Biochemist: The target is bacterial ribose 5-phosphate isomerase B.

Target sequence: MKIAIASDHGGFELKELIKEYLQKDFKLDVIDFGTNSTEAVDYPDFAFLVADAVCTKKADKGIMIDSIGIASAMVANKFPGIRAAVCNDLYSANSSKAHNNANVLTMGAKLIGIGLAKEIVKVWLETEFEVRHQSRIDKITRIERCFKS

Starting minibinder sequence: MTEEQRERIEEVFLKLVTASTQEEAVKYFAELLRAIKQVLQGGGLSEEAIAELNFRVLRLSFGGYVEKPPEELMEELREIIDEVEEKQNQ

In silico complex, binder last:
Amino acid sequence: MKIAIASDHGGFELKELIKEYLQKDFKLDVIDFGTNSTEAVDYPDFAFLVADAVCTKKADKGIMIDSIGIASAMVANKFPGIRAAVCNDLYSANSSKAHNNANVLTMGAKLIGIGLAKEIVKVWLETEFEVRHQSRIDKITRIERCFKS
Amino acid sequence: MTEEQRERIEEVFLKLVTASTQEEAVKYFAELLRAIKQVLQGGGLSEEAIAELNFRVLRLSFGGYVEKPPEELMEELREIIDEVEEKQNQ
Repeated sequence: MKIAIASDHGGFELKELIKEYLQKDFKLDVIDFGTNSTEAVDYPDFAFLVADAVCTKKADKGIMIDSIGIASAMVANKFPGIRAAVCNDLYSANSSKAHNNANVLTMGAKLIGIGLAKEIVKVWLETEFEVRHQSRIDKITRIERCFKS
Repeated sequence: MTEEQRERIEEVFLKLVTASTQEEAVKYFAELLRAIKQVLQGGGLSEEAIAELNFRVLRLSFGGYVEKPPEELMEELREIIDEVEEKQNQ
């Protein structure tokens, strides 16, 4: 499994710790799009890269960390085939996968610390999609296709 | 944009698309975004044109639609820059 990861400057430190967690504890292949410091950057550029990598199958899943997670999920959800979910707790991490088959996770560095973030990532990666919900995912896909040109 | 600004963008983009490690690619990507943003300072392009340039360059850099050799990517970059500048001059 290949994970695309990125953050803005507010999420930089948490992103580096989560990248290490993914590489060492899960032994995953991680594509890190940055940012590479706490120097100010614009989150849409980085959420773009994560979503694009997943959308184009360069990565299997994506993780984007900004201040709250909300704005990055808005960006990612503009991409065809992307189901980005804001998960700043374990319940949403589980539900986003089990019920919604999310393929991009967003988290807020101002809301959660490294301990909770690791647990969110673990739950999100390990939770299987429940196929009994597929008909609702298909409706999301149909809506997306209606507005594609 | 100034000739110096354009050369910087082209130089960093080439380093990005030829990067041999993930660490290098992350470094050059961050540098590329900064170089594009710096065009706001004396580059002769509107904020709208710079946003368009930023978007098209990001898409070119990591868009999975295209598997192309670096020299093709450089030519596309030059075309994007030319088109953005041509629009401003008309």

Structural biologist: All the structures and binding outcomes we discuss are computed predictions, not measurements.

Biochemist: What does K37M, in the binder's second helix, do?

Structural biologist: It is computed to be strongly unfavorable. Binder Lys37 forms a salt bridge with target Asp42. Methionine has similar reach but no charge, and the variant cannot be placed reliably on the target.

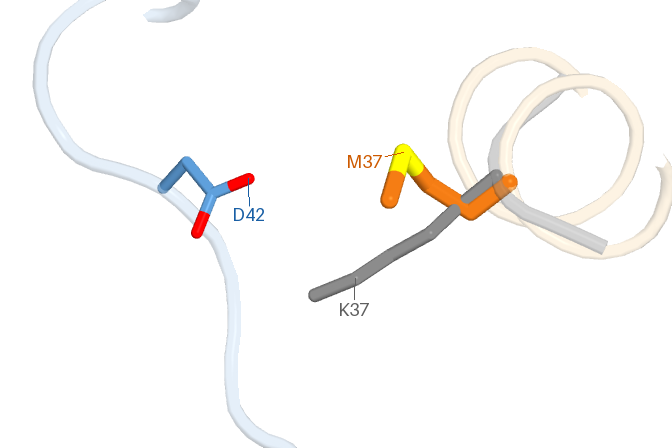
K37M overlaid on the earlier pose near target Asp42, with the old side chain gray, the new one orange and target residues blue. In every panel, a dashed line is a polar contact in that particular model; the text follows the consensus of the predictions, so the two can differ.

Biochemist: And K37Y at the same position?

Structural biologist: That is computed to be unfavorable against the starting design. Tyrosine cannot supply a positive charge for target Asp42 either, and the binding arrangement is again uncertain.

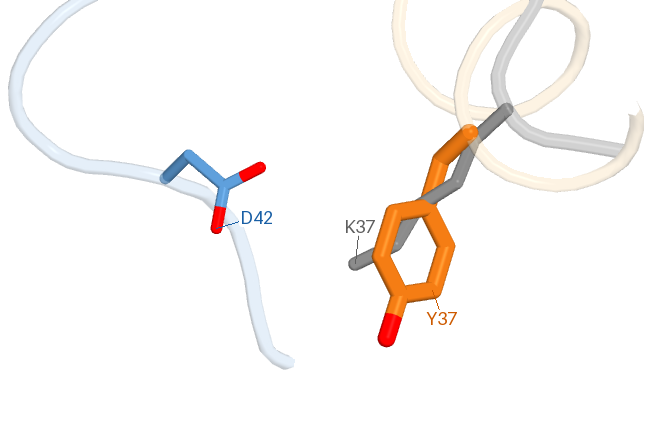
K37Y beside target Asp42.

Biochemist: What about K37G+Y65H?

Structural biologist: The pair is computed to be unfavorable, with no dependable placement. Glycine removes the side chain that meets target Asp42, while binder Tyr65, in a loop, has no stable contact to lose. The missing charge plausibly links all three variants, though histidine may contribute here.

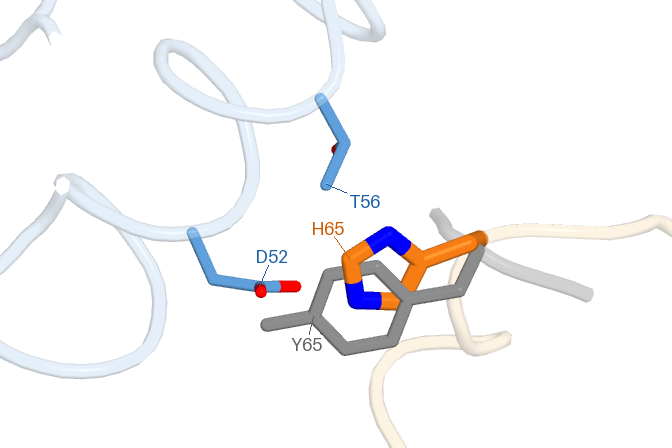
Y65H overlaid on the earlier pose, with target Asp52 and Thr56.

Biochemist: How does I50Y, in the third helix, fare?

Structural biologist: It is computed to be strongly favorable and becomes the incumbent, the design to beat. Isoleucine makes no lasting contact, whereas tyrosine grazes target Asp42, and binder Tyr65 now rests against target Lys58. These modest changes don't fully explain so large a gain.

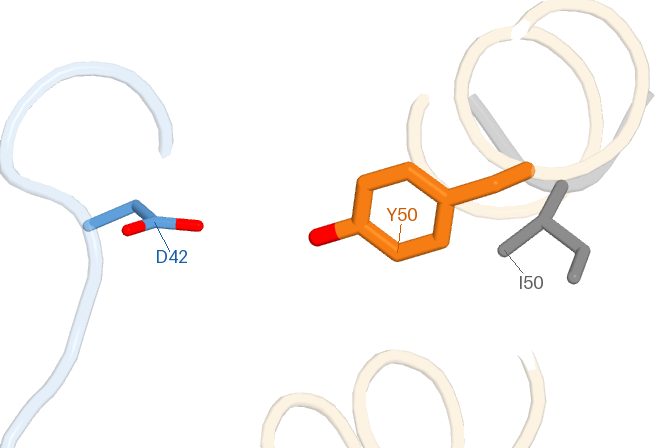
I50Y with target Asp42.

Biochemist: With that carried forward, what does R34L do in the second helix?

Structural biologist: The computed effect is strongly unfavorable. Binder Arg34 lies against target Glu39 and forms a salt bridge with it, while the shorter, uncharged leucine finds no partner. Losing that pairing probably outweighs new packing between binder Gln22 and target Asp32.

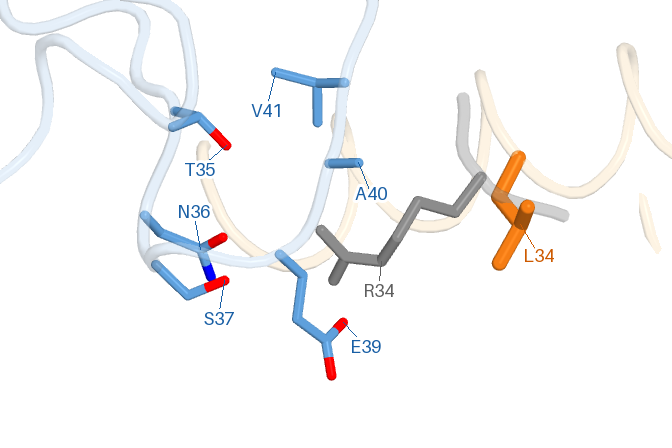
R34L near target Asn36, Glu39 and Val41.

Biochemist: And Q41N+N54H, across the second and third helices?

Structural biologist: Together they are computed to be highly unfavorable. Binder position 41 has no consistent contact either way, and His54 keeps Asn54's hydrogen bond to target Asp45. Despite some new contacts elsewhere, the binder loses Lys37's salt bridge and the packing of Arg34 and Tyr65. That suggests a shifted fit, which I can't assign to either swap alone.

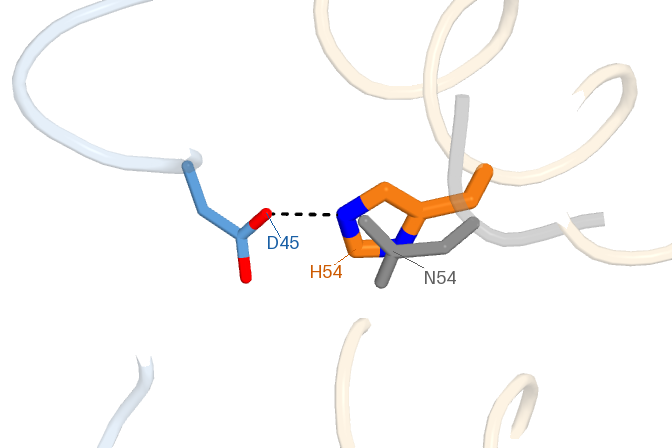
N54H beside target Asp45.

Biochemist: What happens with F29N in the second helix?

Structural biologist: This swap is computed to be strongly favorable, giving a new incumbent. Binder Phe29 sits against target Phe46 and Leu49; asparagine instead hydrogen-bonds to the backbone of target Phe33. Binder Arg59 gains a salt bridge with target Asp52, and binder Tyr65 trades its contact with target Lys58 for a hydrogen bond to the backbone of target Asp32. The smaller side chain may let the surfaces settle together better.

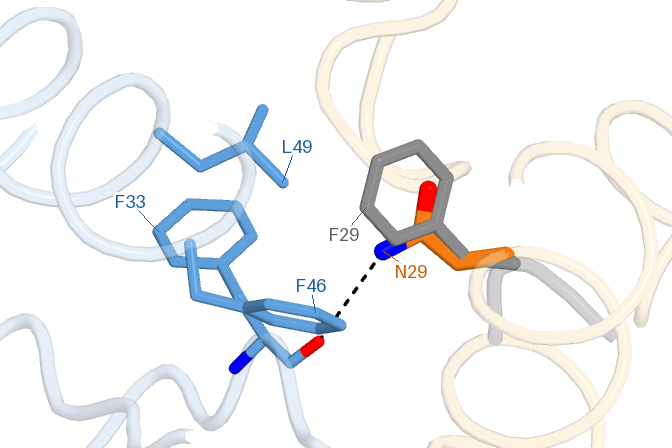
F29N among target Phe33, Phe46 and Leu49.

Biochemist: What about F62W, in the loop after the third helix?

Structural biologist: It is computed to be about neutral, so the incumbent stays. Both rings lie against target Phe33, Ala53 and Lys58. Tryptophan adds a hydrogen bond to target Asp52, without an evident benefit.

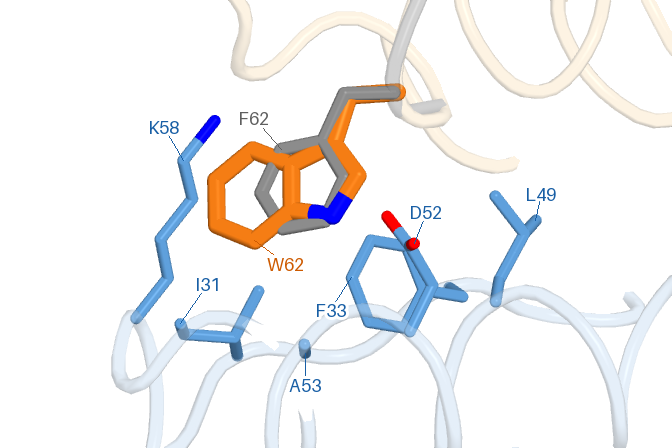
F62W with target Phe33, Asp52, Ala53 and Lys58.

Biochemist: Staying in that loop, how does G63I+Y65M do?

Structural biologist: That variant is computed to be very unfavorable. Binder Gly63 skims target Phe33 and Leu49, while Tyr65 packs against target Ile31 and Phe33 and hydrogen-bonds to the Asp32 backbone. Neither replacement holds a contact. The cost could come from losing tyrosine's interactions, glycine's flexibility, or both.

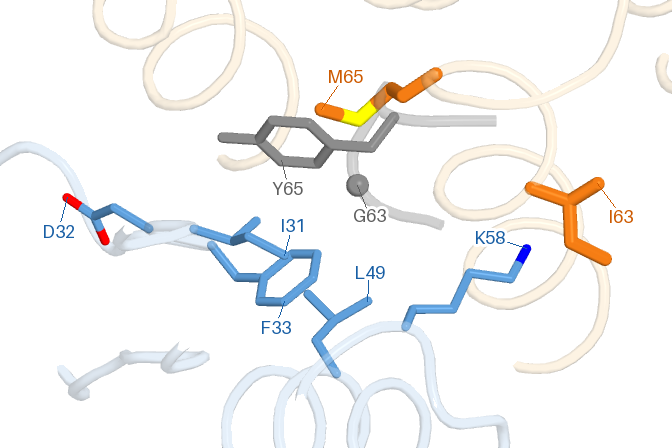
G63I+Y65M near target Ile31, Asp32, Phe33 and Leu49.

Biochemist: And A30N+F55L, in the second and third helices?

Structural biologist: The combination is computed to be favorable, and both swaps join the incumbent. Binder Ala30 only brushes target Thr35 and Asn36, whereas asparagine's amide hydrogen-bonds to both. Leu55 keeps Phe55's contact with target Phe48. The gain comes despite binder Asn29 losing its hydrogen bond and Val26 and Arg34 losing some packing, and neither swap can take sole credit.

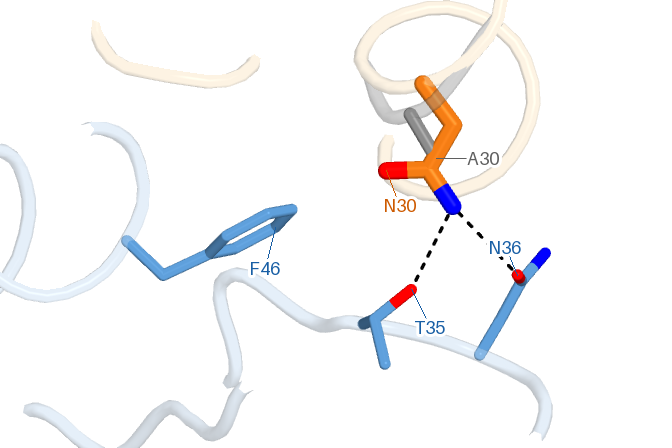
A30N with target Thr35, Asn36 and Phe46.

Biochemist: What if N30H follows?

Structural biologist: Histidine there is computed to be unfavorable. It keeps the hydrogen bond to target Asn36, loses the one to Thr35, and leans on target Glu39 and Val41. Its bulkier ring may fit less well beside this target loop.

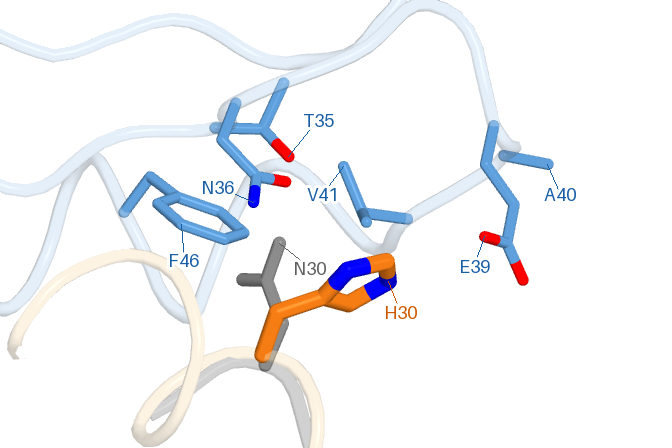
N30H near target Thr35, Asn36, Glu39 and Val41.

Biochemist: How about Q22Y+L33F, both in the second helix?

Structural biologist: The computed result is strongly unfavorable. In the incumbent, Gln22 touches target Asp32 and hydrogen-bonds to its backbone, and Leu33 nestles against target Asp45 and Phe46. Larger rings might crowd either site, but the variant's placement is too uncertain to tell.

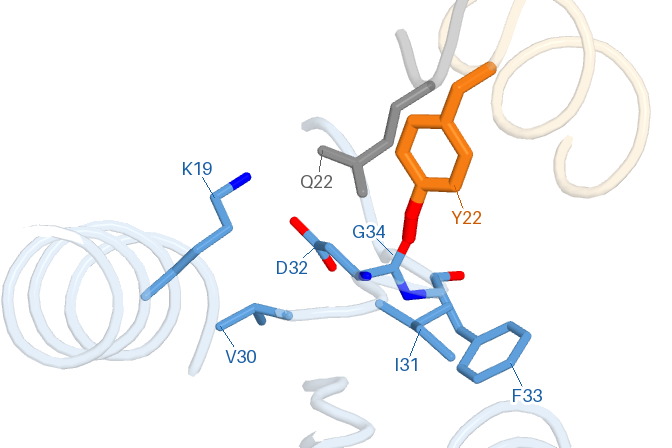
Q22Y with target Val30, Ile31 and Asp32.

Biochemist: What does L58Q do in the third helix?

Structural biologist: It is computed to be highly unfavorable. Binder Leu58 lies against target Asp45, Phe48 and Leu49, and glutamine retains only Phe48. A polar amide seems poorly suited to this largely hydrophobic patch.

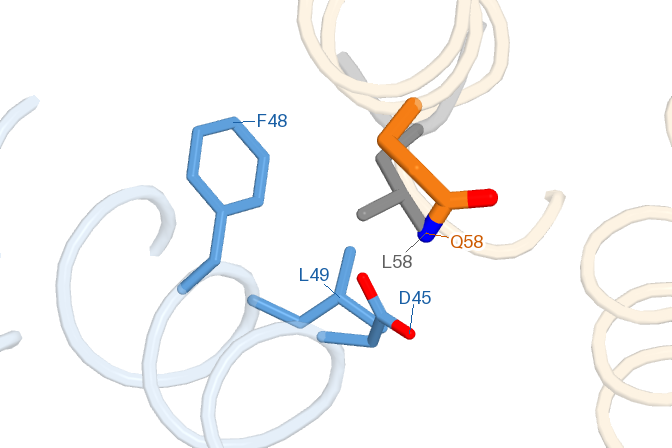
L58Q beside target Asp45, Phe48 and Leu49.

Biochemist: And L58R?

Structural biologist: Arginine is also computed to be strongly unfavorable. It keeps leucine's partners and adds a hydrogen bond to the backbone of target Asp45, so the contacts alone don't explain the loss. The cost of taking a polar or charged group out of water would fit both variants.

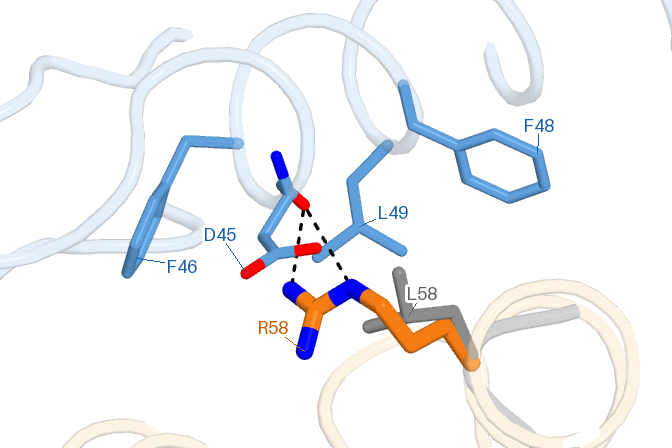
L58R among target Asp45, Phe46, Phe48 and Leu49.

Biochemist: How does R34P+F62Y compare with the incumbent?

Structural biologist: It is computed to be unfavorable by a wide margin. Binder Arg34 by now only grazes target Glu39, and proline loses even that. Tyr62 keeps the phenylalanine's contacts, while binder Gln22 loses its packing against target Asp32. Proline could distort the second helix, but its effect isn't isolated.

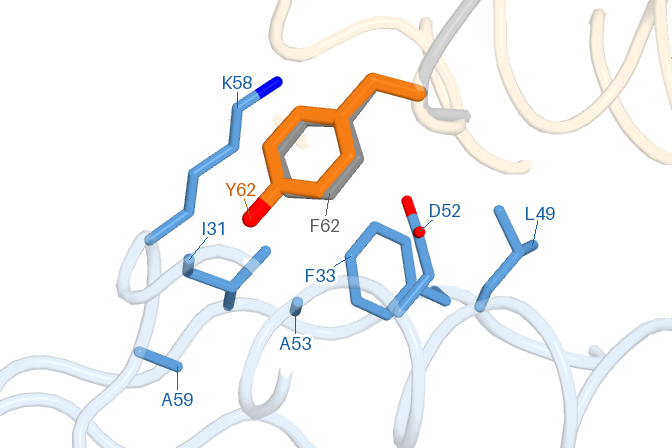
F62Y with target Phe33, Ala53 and Lys58.

Biochemist: What about V26Q, in the second helix?

Structural biologist: The computed effect is roughly neutral, and valine stays. Binder Val26 rests on target Gly34 and Asn36. Glutamine keeps the Gly34 contact and hydrogen-bonds to the backbone and side chain of target Asp32, apparently an even trade.

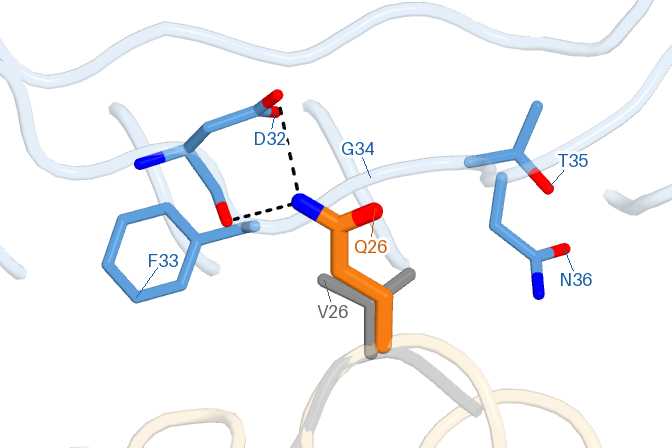
V26Q near target Asp32, Gly34 and Asn36.

Biochemist: And N30V, a turn further along?

Structural biologist: That is computed to be about neutral too, so the incumbent keeps Asn30. Valine gives up the hydrogen bonds to target Thr35 and Asn36 and packs against target Phe46. It seems a compact side chain can serve here through either polar or hydrophobic contact.

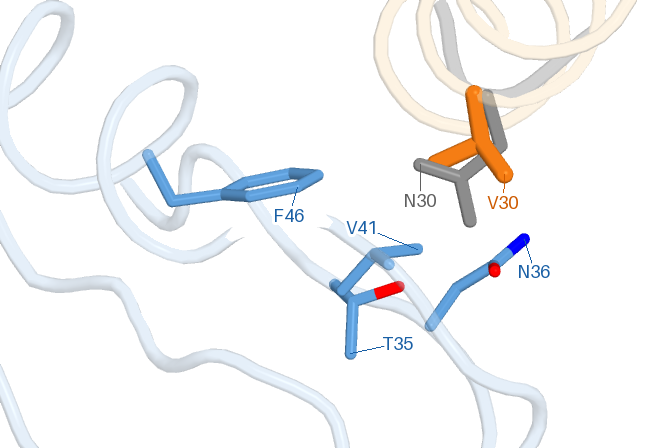
N30V with target Thr35, Asn36 and Phe46.

Biochemist: What comes of L55Y+F62G, in the third helix and the following loop?

Structural biologist: This pair is computed to be favorable and becomes the incumbent. Binder Tyr55 keeps leucine's contact with target Phe48 and adds packing and a hydrogen bond with target Asp45, as suits a ring bearing a hydroxyl. Gly62 gives up the phenylalanine's packing and only skims the surface. Binder Tyr65 loses its hydrogen bond to target Asp32 but forms one through its backbone to target Lys58. Either swap, or both, could account for the gain.

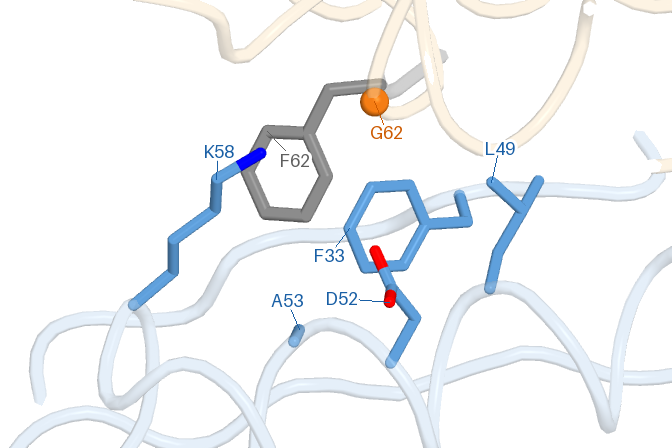
F62G near target Phe33, Leu49, Ala53 and Lys58.

Biochemist: What does V26R do on that background?

Structural biologist: It is computed to be essentially neutral and isn't kept. Arginine retains valine's contacts with target Gly34 and Asn36, loses Phe33, and forms salt bridges with target Glu16 and Asp32. It also comes close to target Lys15 and Lys19, whose repulsion may offset the attraction.

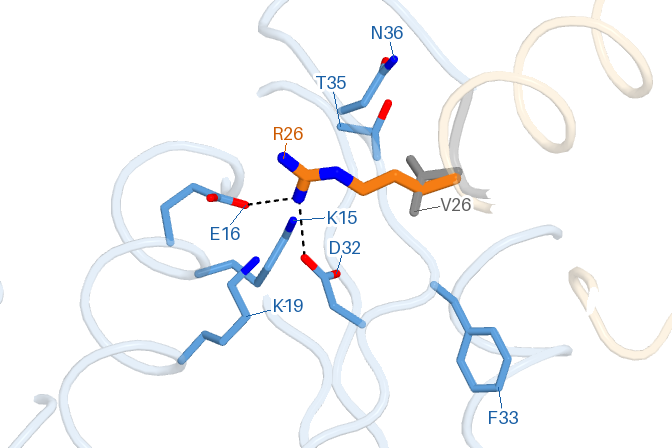
V26R among target Lys15, Glu16, Lys19 and Asp32.

Biochemist: Which design ranks highest overall?

Structural biologist: The incumbent, which differs from the start by F29N+A30N+I50Y+F55Y+F62G. It is computed to be far more favorable than the start, and its interface is predicted with confidence.

Its sequence: MTEEQRERIEEVFLKLVTASTQEEAVKYNNELLRAIKQVLQGGGLSEEAYAELNYRVLRLSGGGYVEKPPEELMEELREIIDEVEEKQNQ

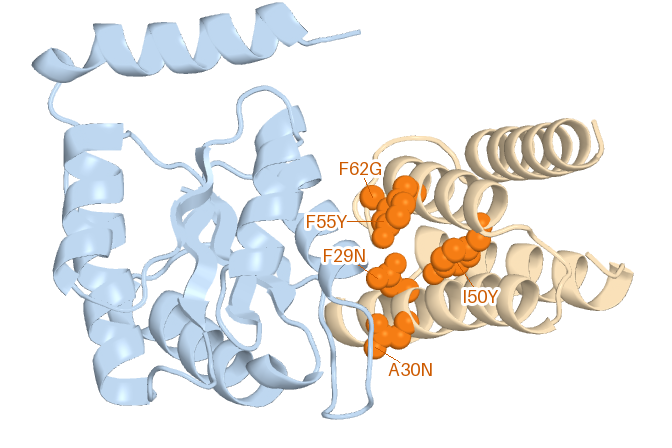
The whole final complex, with the target pale blue, the binder pale orange and side chains that differ from the start as orange spheres.

Biochemist: So what does this target want from a binder?

Structural biologist: The predictions favor a hydrophobic center with polar partners for the acidic residues around it. Binder Leu33 and Leu58 cover the target helix carrying Phe46, Phe48 and Leu49. Binder Tyr55 adds a ring there and, like Asn54, hydrogen-bonds to target Asp45. Positive side chains at binder positions 37 and 59 pair with target Asp42 and Asp52, and arginine is preferred at 34, although its contact with target Glu39 fades.

Along the target's strand and loop from Val30 to Asn36, binder Gln22 supplies hydrogen bonds to the backbone while Val26 and Tyr65 supply packing. The predictions favor asparagine over phenylalanine at binder position 29, a compact asparagine or valine at 30, and tyrosine at 50. Position 26 tolerates longer polar side chains, and 62 accepts a large ring or, alongside Tyr55, glycine.

They disfavor removing the binder's charge at 37 or 34, putting a polar or charged residue at 58, and histidine at 30. Rings at 22 and 33, Q41N+N54H and G63I+Y65M are also disfavored, though only as pairs. An extra hydrogen bond or salt bridge is not enough by itself to improve predicted binding.